Mutating a helical minibinder against a Flavobacterium DUF6150 family protein

The surface that the binder covered on its target, a DUF6150 family protein from Flavobacterium, offered three kinds of chemistry. One loop presented a tyrosine and a phenylalanine, followed closely by two glutamines in a helix. Strands contributed a lysine and an arginine, both positively charged, and another loop supplied small polar residues and an isoleucine.

The target had the sequence: MKKILFTTCFLISFCGYSQEYHIDNTNINSFKVYEVNAPEQADVFVFFVKNKGQINKKYCWFIGKRTATSSPIRYVYFPQQADLKIYRVKIKEQAGYKKGG

The starting design, a minibinder of 77 residues, was: DNLKEKIEKIIIKIIKKITFKLIDNAKSSSTVYFIVSIADDIIVILKGKTDNPKISRKLEKLAKKIAKKAEKKLKKL

Predicted complex (target, then binder):
Amino acid sequence: MKKILFTTCFLISFCGYSQEYHIDNTNINSFKVYEVNAPEQADVFVFFVKNKGQINKKYCWFIGKRTATSSPIRYVYFPQQADLKIYRVKIKEQAGYKKGG
Amino acid sequence: DNLKEKIEKIIIKIIKKITFKLIDNAKSSSTVYFIVSIADDIIVILKGKTDNPKISRKLEKLAKKIAKKAEKKLKKL
């Protein structure tokens, strides 16, 4: 029972970190993102949701103000500087699709 | 206040001058990306240290100018 509680808390925290973000251009440790205009240049397709309650799968991103569960990101000027290159999609079902490469 | 702002403006001018010179002298695209990455990191750190919105805006403009300068250099390489 104690191990199940730790595992559940760990999974909840891990899932929260990967999909809820805030922009922090003053944090050197912010995850660096570049938004590409062509899907074949992207590492992954991302659908942007309007609130964190709409996060129901991986790569449905909510970007809002800083909270206890949000992770810092910043947009960079060149794709060669990014930790992740994303293509913004308009259909949630397309989130997570990796096209080209 | 007035002295701190003058110092911050001087630091911005020095960063711009050095970064532009390094970009101009770069001989490969990899060198340009490295220079821009270091400059962006320095700008991020300085934006976190200043409380002056005028200085923060100057730093944001500098980052855009460096990116523009780098883009022009990359086209020549």

All structures and binding effects described here were predicted by computation, and none was measured in a laboratory.

In the starting model, the binder's second helix placed Y33 and V36 against target F78, with Y33 also touching and hydrogen bonding to target Q80. Farther along, D41 rested on target I28 and formed a salt bridge with target R74, V44 lay against R74 and the target loop from N25 to I28, and K47 reached target N25. From the third helix, K64 and A67 met target Y77, while A70 and L74 met target F78. Each mutant was made from the running best, initially this design, and compared with it.

Predicted affinity for the first mutant, A70→I, went down sharply. The alanine had rested its single methyl group against target F78, and with isoleucine there the binder could no longer be placed on the target with confidence. The likely explanation was that the third helix passed too close to the ring to admit a larger, branched side chain.

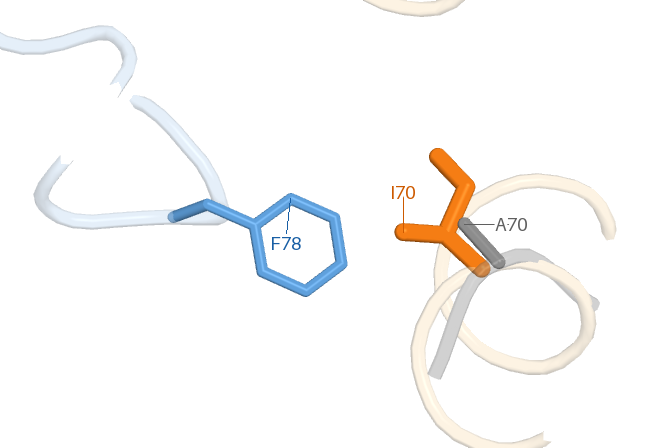
A70→I is shown near target F78, with the mutant laid onto the earlier design's pose, the old side chain in gray, the new one in orange and the target in blue. Dashes in these pictures mark polar contacts in a single prediction; the text counts only contacts that most of the models share.

The computed effect of A67→V was favorable for binding. Valine kept this third-helix position against target Y77, and its two extra carbons presumably covered the ring more fully. Elsewhere, binder I45 gained a contact with target I28, while binder K64 left Y77 and binder Y33 lost its hydrogen bond to target Q80, so the effects reached beyond the mutated site. This mutant became the running best.

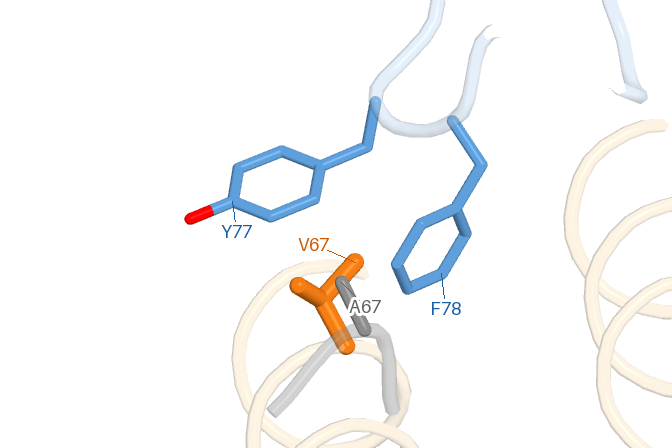
A67→V is shown with target Y77 and F78.

With I45→F + V67→L, binding was predicted to be compromised. On the second helix, phenylalanine lost the isoleucine's contact with target I28 and found no lasting replacement. Leucine at 67 touched target F78 as well as Y77. This mutant alone could not show which mutation was responsible, and the pair was set aside.

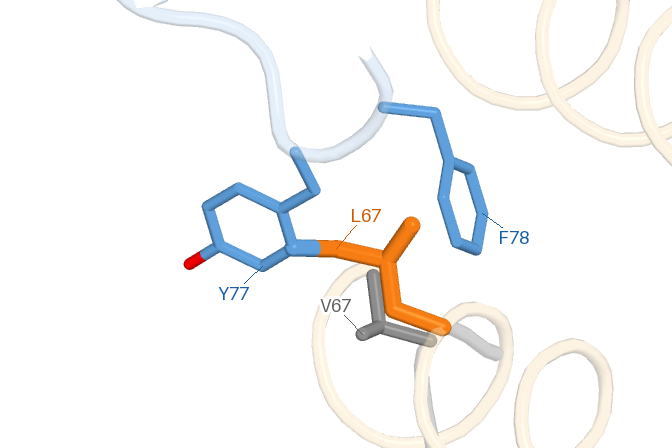
The V67→L mutation appears beside target Y77 and F78.

A binder carrying V44→H + I45→G was expected to underperform the running best by a wide margin. Histidine stayed against target N25 and R74 and added a hydrogen bond to the arginine, but gave up valine's contacts with target T26 and N27. Glycine lost target I28 and only grazed T26. Binder D41 gained a salt bridge to target K32, while binder K47 stopped resting on N25. The new polar interactions apparently did not make up for poorer packing or for glycine's tendency to loosen a helix, and neither mutation was kept.

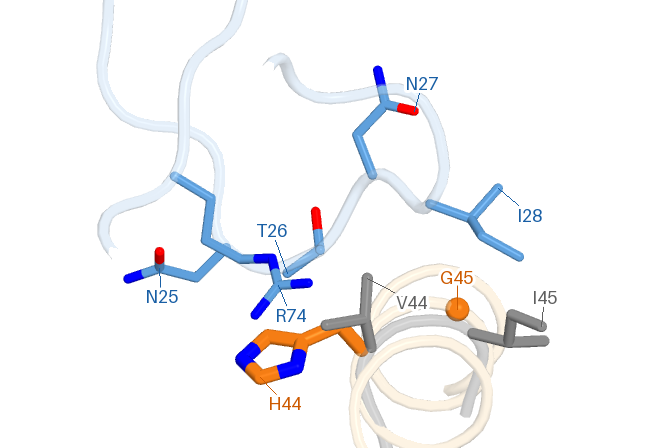
V44→H + I45→G is shown with target N25, T26, N27, I28 and R74.

Predicted affinity went down for V67→L alone. Leucine again reached both target Y77 and F78, where valine had met only Y77, so touching more of the target did not mean a better fit. Since valine had now outdone both the smaller alanine and the longer leucine, the space at position 67 seemed to suit an intermediate size. Valine stayed.

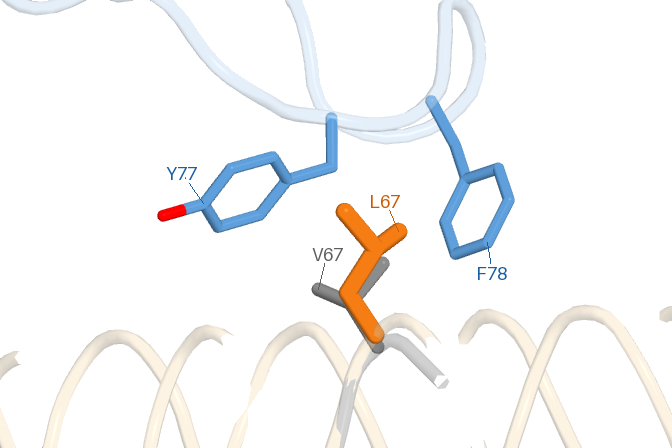
V67→L is drawn with the rings of target Y77 and F78.

For K58→L + E71→M, the modelled effect was strongly unfavorable. Position 58, on the third helix, had no persistent contact with the target before or after, and methionine at 71 lay against target F78 as glutamate had. The contacts did not explain the loss. Removing two charges may have disturbed the binder's own helix, and the pair was discarded.

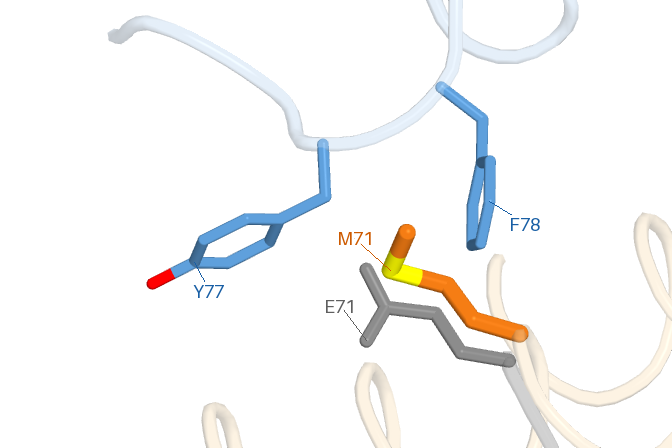
E71→M is shown with target Y77 and F78.

Making D41→V + E71→F was predicted to compromise binding severely. The aspartate had touched target I28 and paired with the positive charge of target R74, while the glutamate had lain against target F78. The mutant yielded no reliable bound arrangement and was dropped. Valine could not form a salt bridge, and phenylalanine might have crowded F78, but the two effects were not separated here.

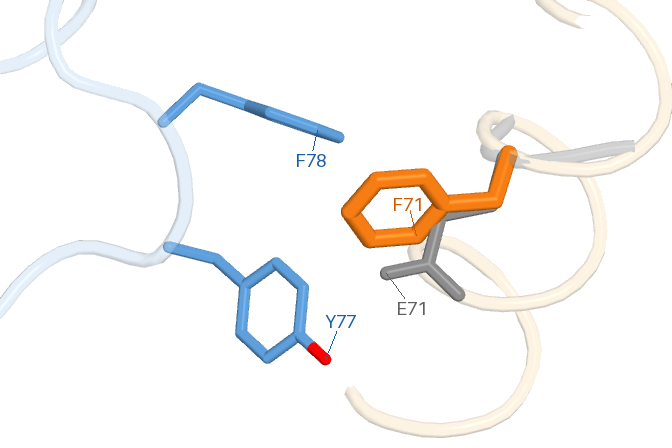
E71→F is shown near target Y77 and F78, with the mutant superimposed on the earlier design's pose.

With K47→L included, the binder was expected to track the running best closely. This second-helix lysine had touched target N25 and T26 and donated a hydrogen bond to the N25 backbone. Leucine kept only T26, and binder V44 also lost touch with N25. The interactions with N25 therefore seemed to contribute little, or else leucine's packing made up for them. The lysine was retained.

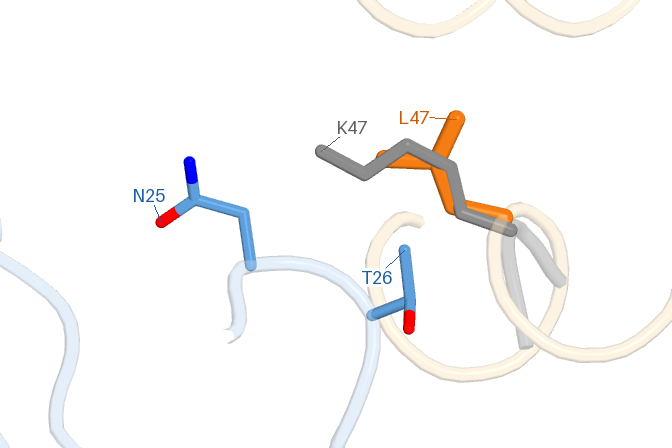
K47→L is shown with target N25 and T26.

Predicted affinity for S37→N + E71→M fell steeply. Serine, on the second helix, had only brushed target Q81, and asparagine made fuller contact with it. Methionine again stayed on target F78, and binder V44 lost target N25. These modest shifts did not account for so large a drop. Suspicion fell on E71→M, common to two poor mutants, although it had a partner each time. Neither mutation was carried forward.

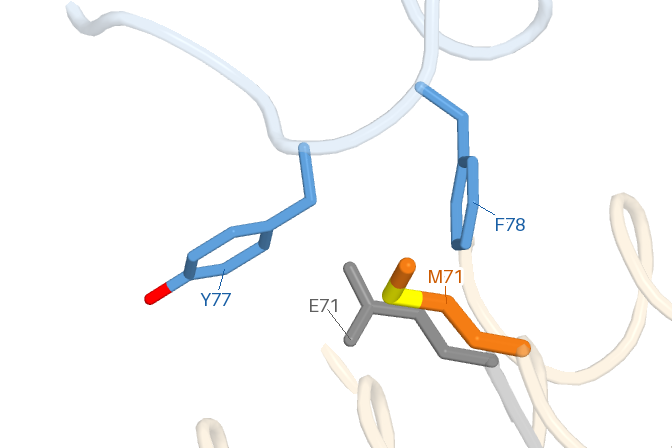
The E71→M mutation appears beside target Y77 and F78.

The computed effect of D41→L was strongly unfavorable for binding. Aspartate had supplied the contact with target I28 and the salt bridge to target R74, and with leucine no dependable complex emerged. Leucine branches at the same carbon as aspartate but carries no charge, so this single mutation suggested that the position needed its carboxylate to face the target's basic strands. D41 remained.

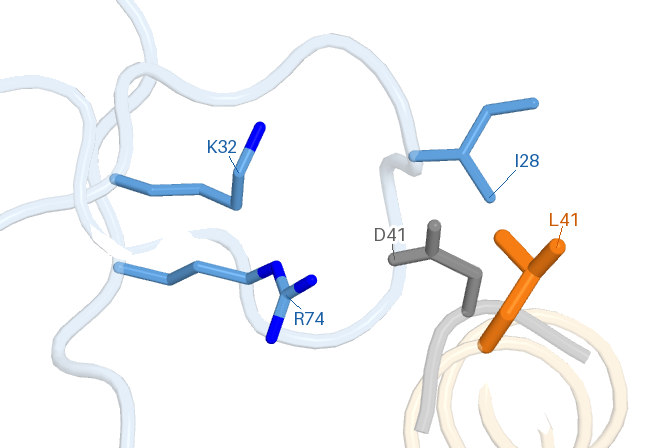
D41→L is shown with target I28, K32 and R74.

With G48→Q, binding was predicted to be weakened. Glycine, late in the second helix, had scarcely reached target T26, whereas glutamine lay against it. The added contact may have cost more than it returned, because a long polar side chain gives up water and freedom of movement on entering an interface. Glycine was kept.

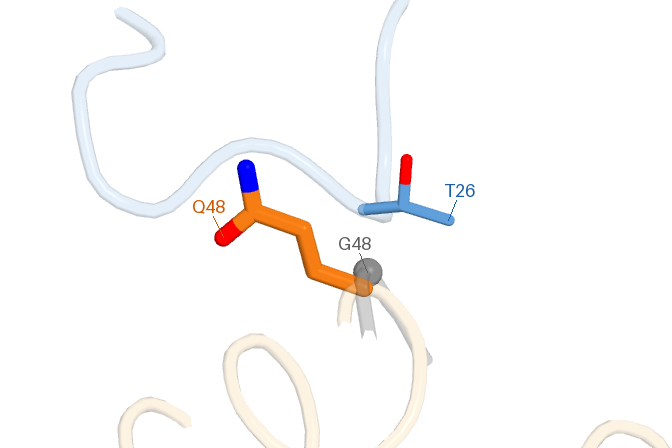
G48→Q is shown with target T26.

A binder that included E71→D + L74→A was expected to fall far short of the running best. Both original side chains had reached from the third helix to target F78, and once they were shortened the binder's placement became uncertain. The pair probably left too much of that ring uncovered, though the share of each mutation was unknown. Both were rejected.

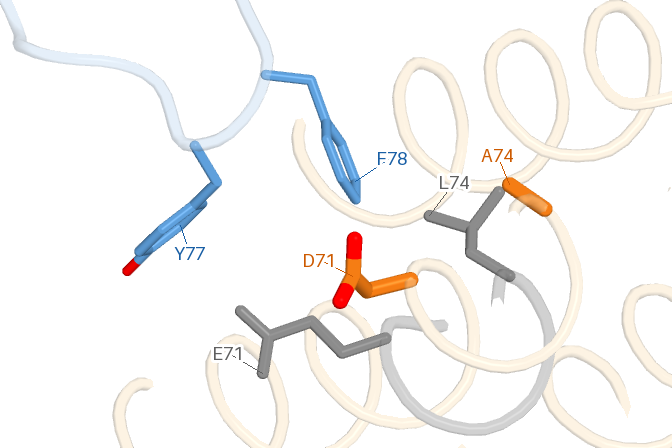
E71→D + L74→A is shown with target Y77 and F78.

Predicted affinity for D1→N + I45→F went up. The binder's first residue made no sustained contact with the target in either form, and phenylalanine at 45 again gave up target I28 without finding another partner. The contacts offered no explanation, and neither mutation could be credited alone. The result did suggest that I45→F need not have caused the earlier loss, when it accompanied V67→L. Both mutations joined A67→V in the running best.

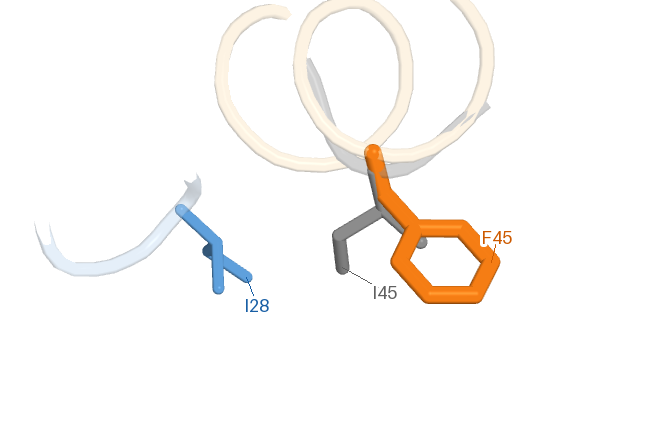
I45→F is shown with target I28.

For Y33→H, the modelled effect on binding was highly unfavorable. The tyrosine, early in the second helix, had lain against target F78 and Q80, and the histidine mutant could not be confidently positioned. A smaller, more polar ring was apparently a poor partner for the nonpolar face of F78, and the mutation was not kept.

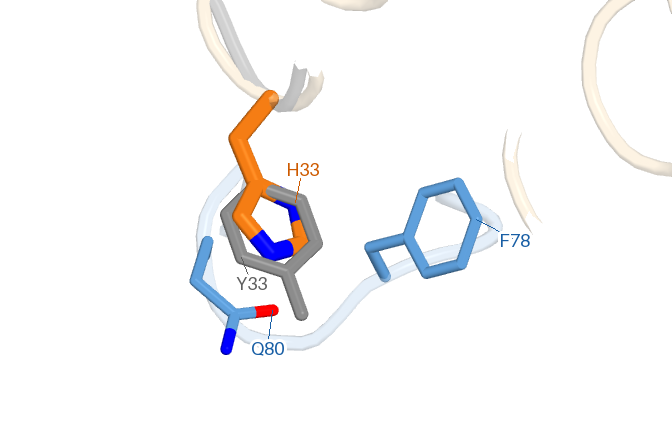
Y33→H is shown with target F78 and Q80.

Making Y33→S was predicted to impair binding severely. Serine retained a hydroxyl group but lacked the ring that had met target F78 and Q80, and again there was no trustworthy model of the complex. Together, the two replacements suggested that tyrosine's broad ring and reach mattered, since neither a small ring nor a hydroxyl alone sufficed. Y33 stayed.

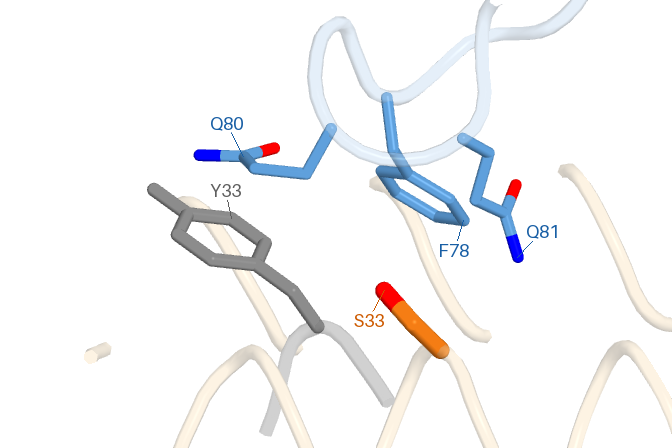
Y33→S is shown with target F78, Q80 and Q81.

With V36→F + S56→K included, the binder was expected to outbind the running best. Valine on the second helix had touched only target F78, whereas phenylalanine reached Y77, F78 and Q81. Binder D40 also came against target Y77, while binder K47 ceased to pack against target N25. Position 56, on the third helix, had no regular target contact as either residue. Fuller aromatic packing was the more evident explanation, although lysine could have helped by favoring the helix. Both mutations were carried forward.

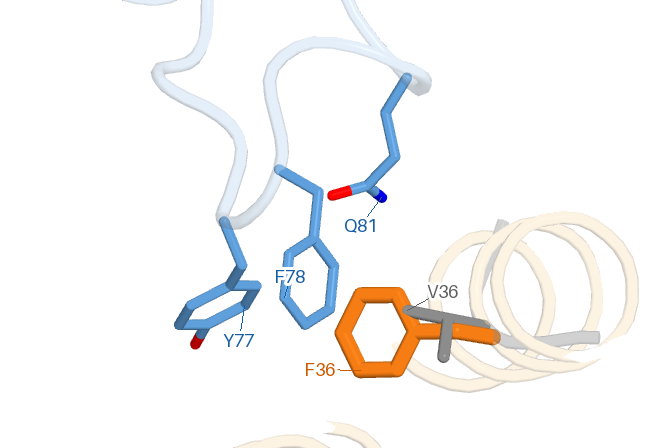
V36→F is shown with target Y77, F78 and Q81.

Predicted affinity for D40→E + E71→G dropped sharply. The second-helix aspartate had formed a salt bridge with target R74, touched target Y77 and hydrogen bonded to target Q81, while binder E71 had met target F78. No convincing bound structure was obtained for the mutant. Glutamate at 40 preserved the charge but may have overshot its partners, and glycine at 71 removed a side chain and may have weakened the helix. Either could have caused the loss, and neither was kept.

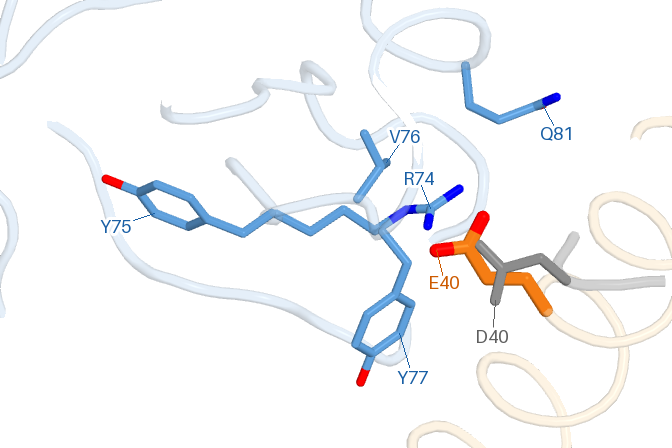
D40→E is shown with target R74, Y75, V76, Y77 and Q81.

The best design overall thus carried D1→N + V36→F + I45→F + S56→K + A67→V. It was predicted to bind far better than the starting design, and its interface was modelled with confidence.

Its sequence was: NNLKEKIEKIIIKIIKKITFKLIDNAKSSSTVYFIFSIADDIIVFLKGKTDNPKIKRKLEKLAKKIVKKAEKKLKKL

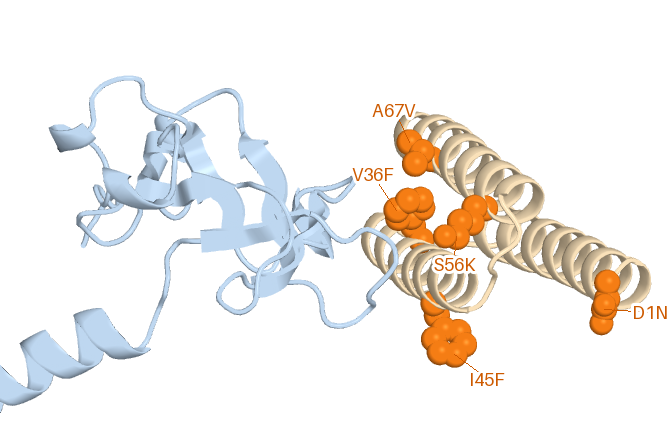
The whole final complex is shown with the target in pale blue, the binder in pale orange and the side chains that differ from the start as orange spheres.

The predictions favored a binder that fitted closely around target Y77 and F78. That meant tyrosine at binder position 33, valine at 67 in preference to alanine or leucine, a small alanine at 70 and, on the evidence of a paired mutation, phenylalanine at 36. Binder E71 and L74 completed the cover of F78. Every mutant that altered them fared much worse, although neither was changed alone.

Opposite the target's basic strands, the predictions favored aspartates, with binder D41 finally pairing with target K32 and R74, and binder D40 linking target R74 and Q81. The case for D41 was firmer, since it rested on a single mutation. Along the target loop from N25 to I28, the best design kept a compact valine at 44 and glycine at 48, while position 47 tolerated leucine. The changes to avoid, as modelled, were removing the charge at 41, shrinking the ring at 33, and adding bulk at 48, at 70 or beyond valine at 67, even where the larger side chain touched more of the target.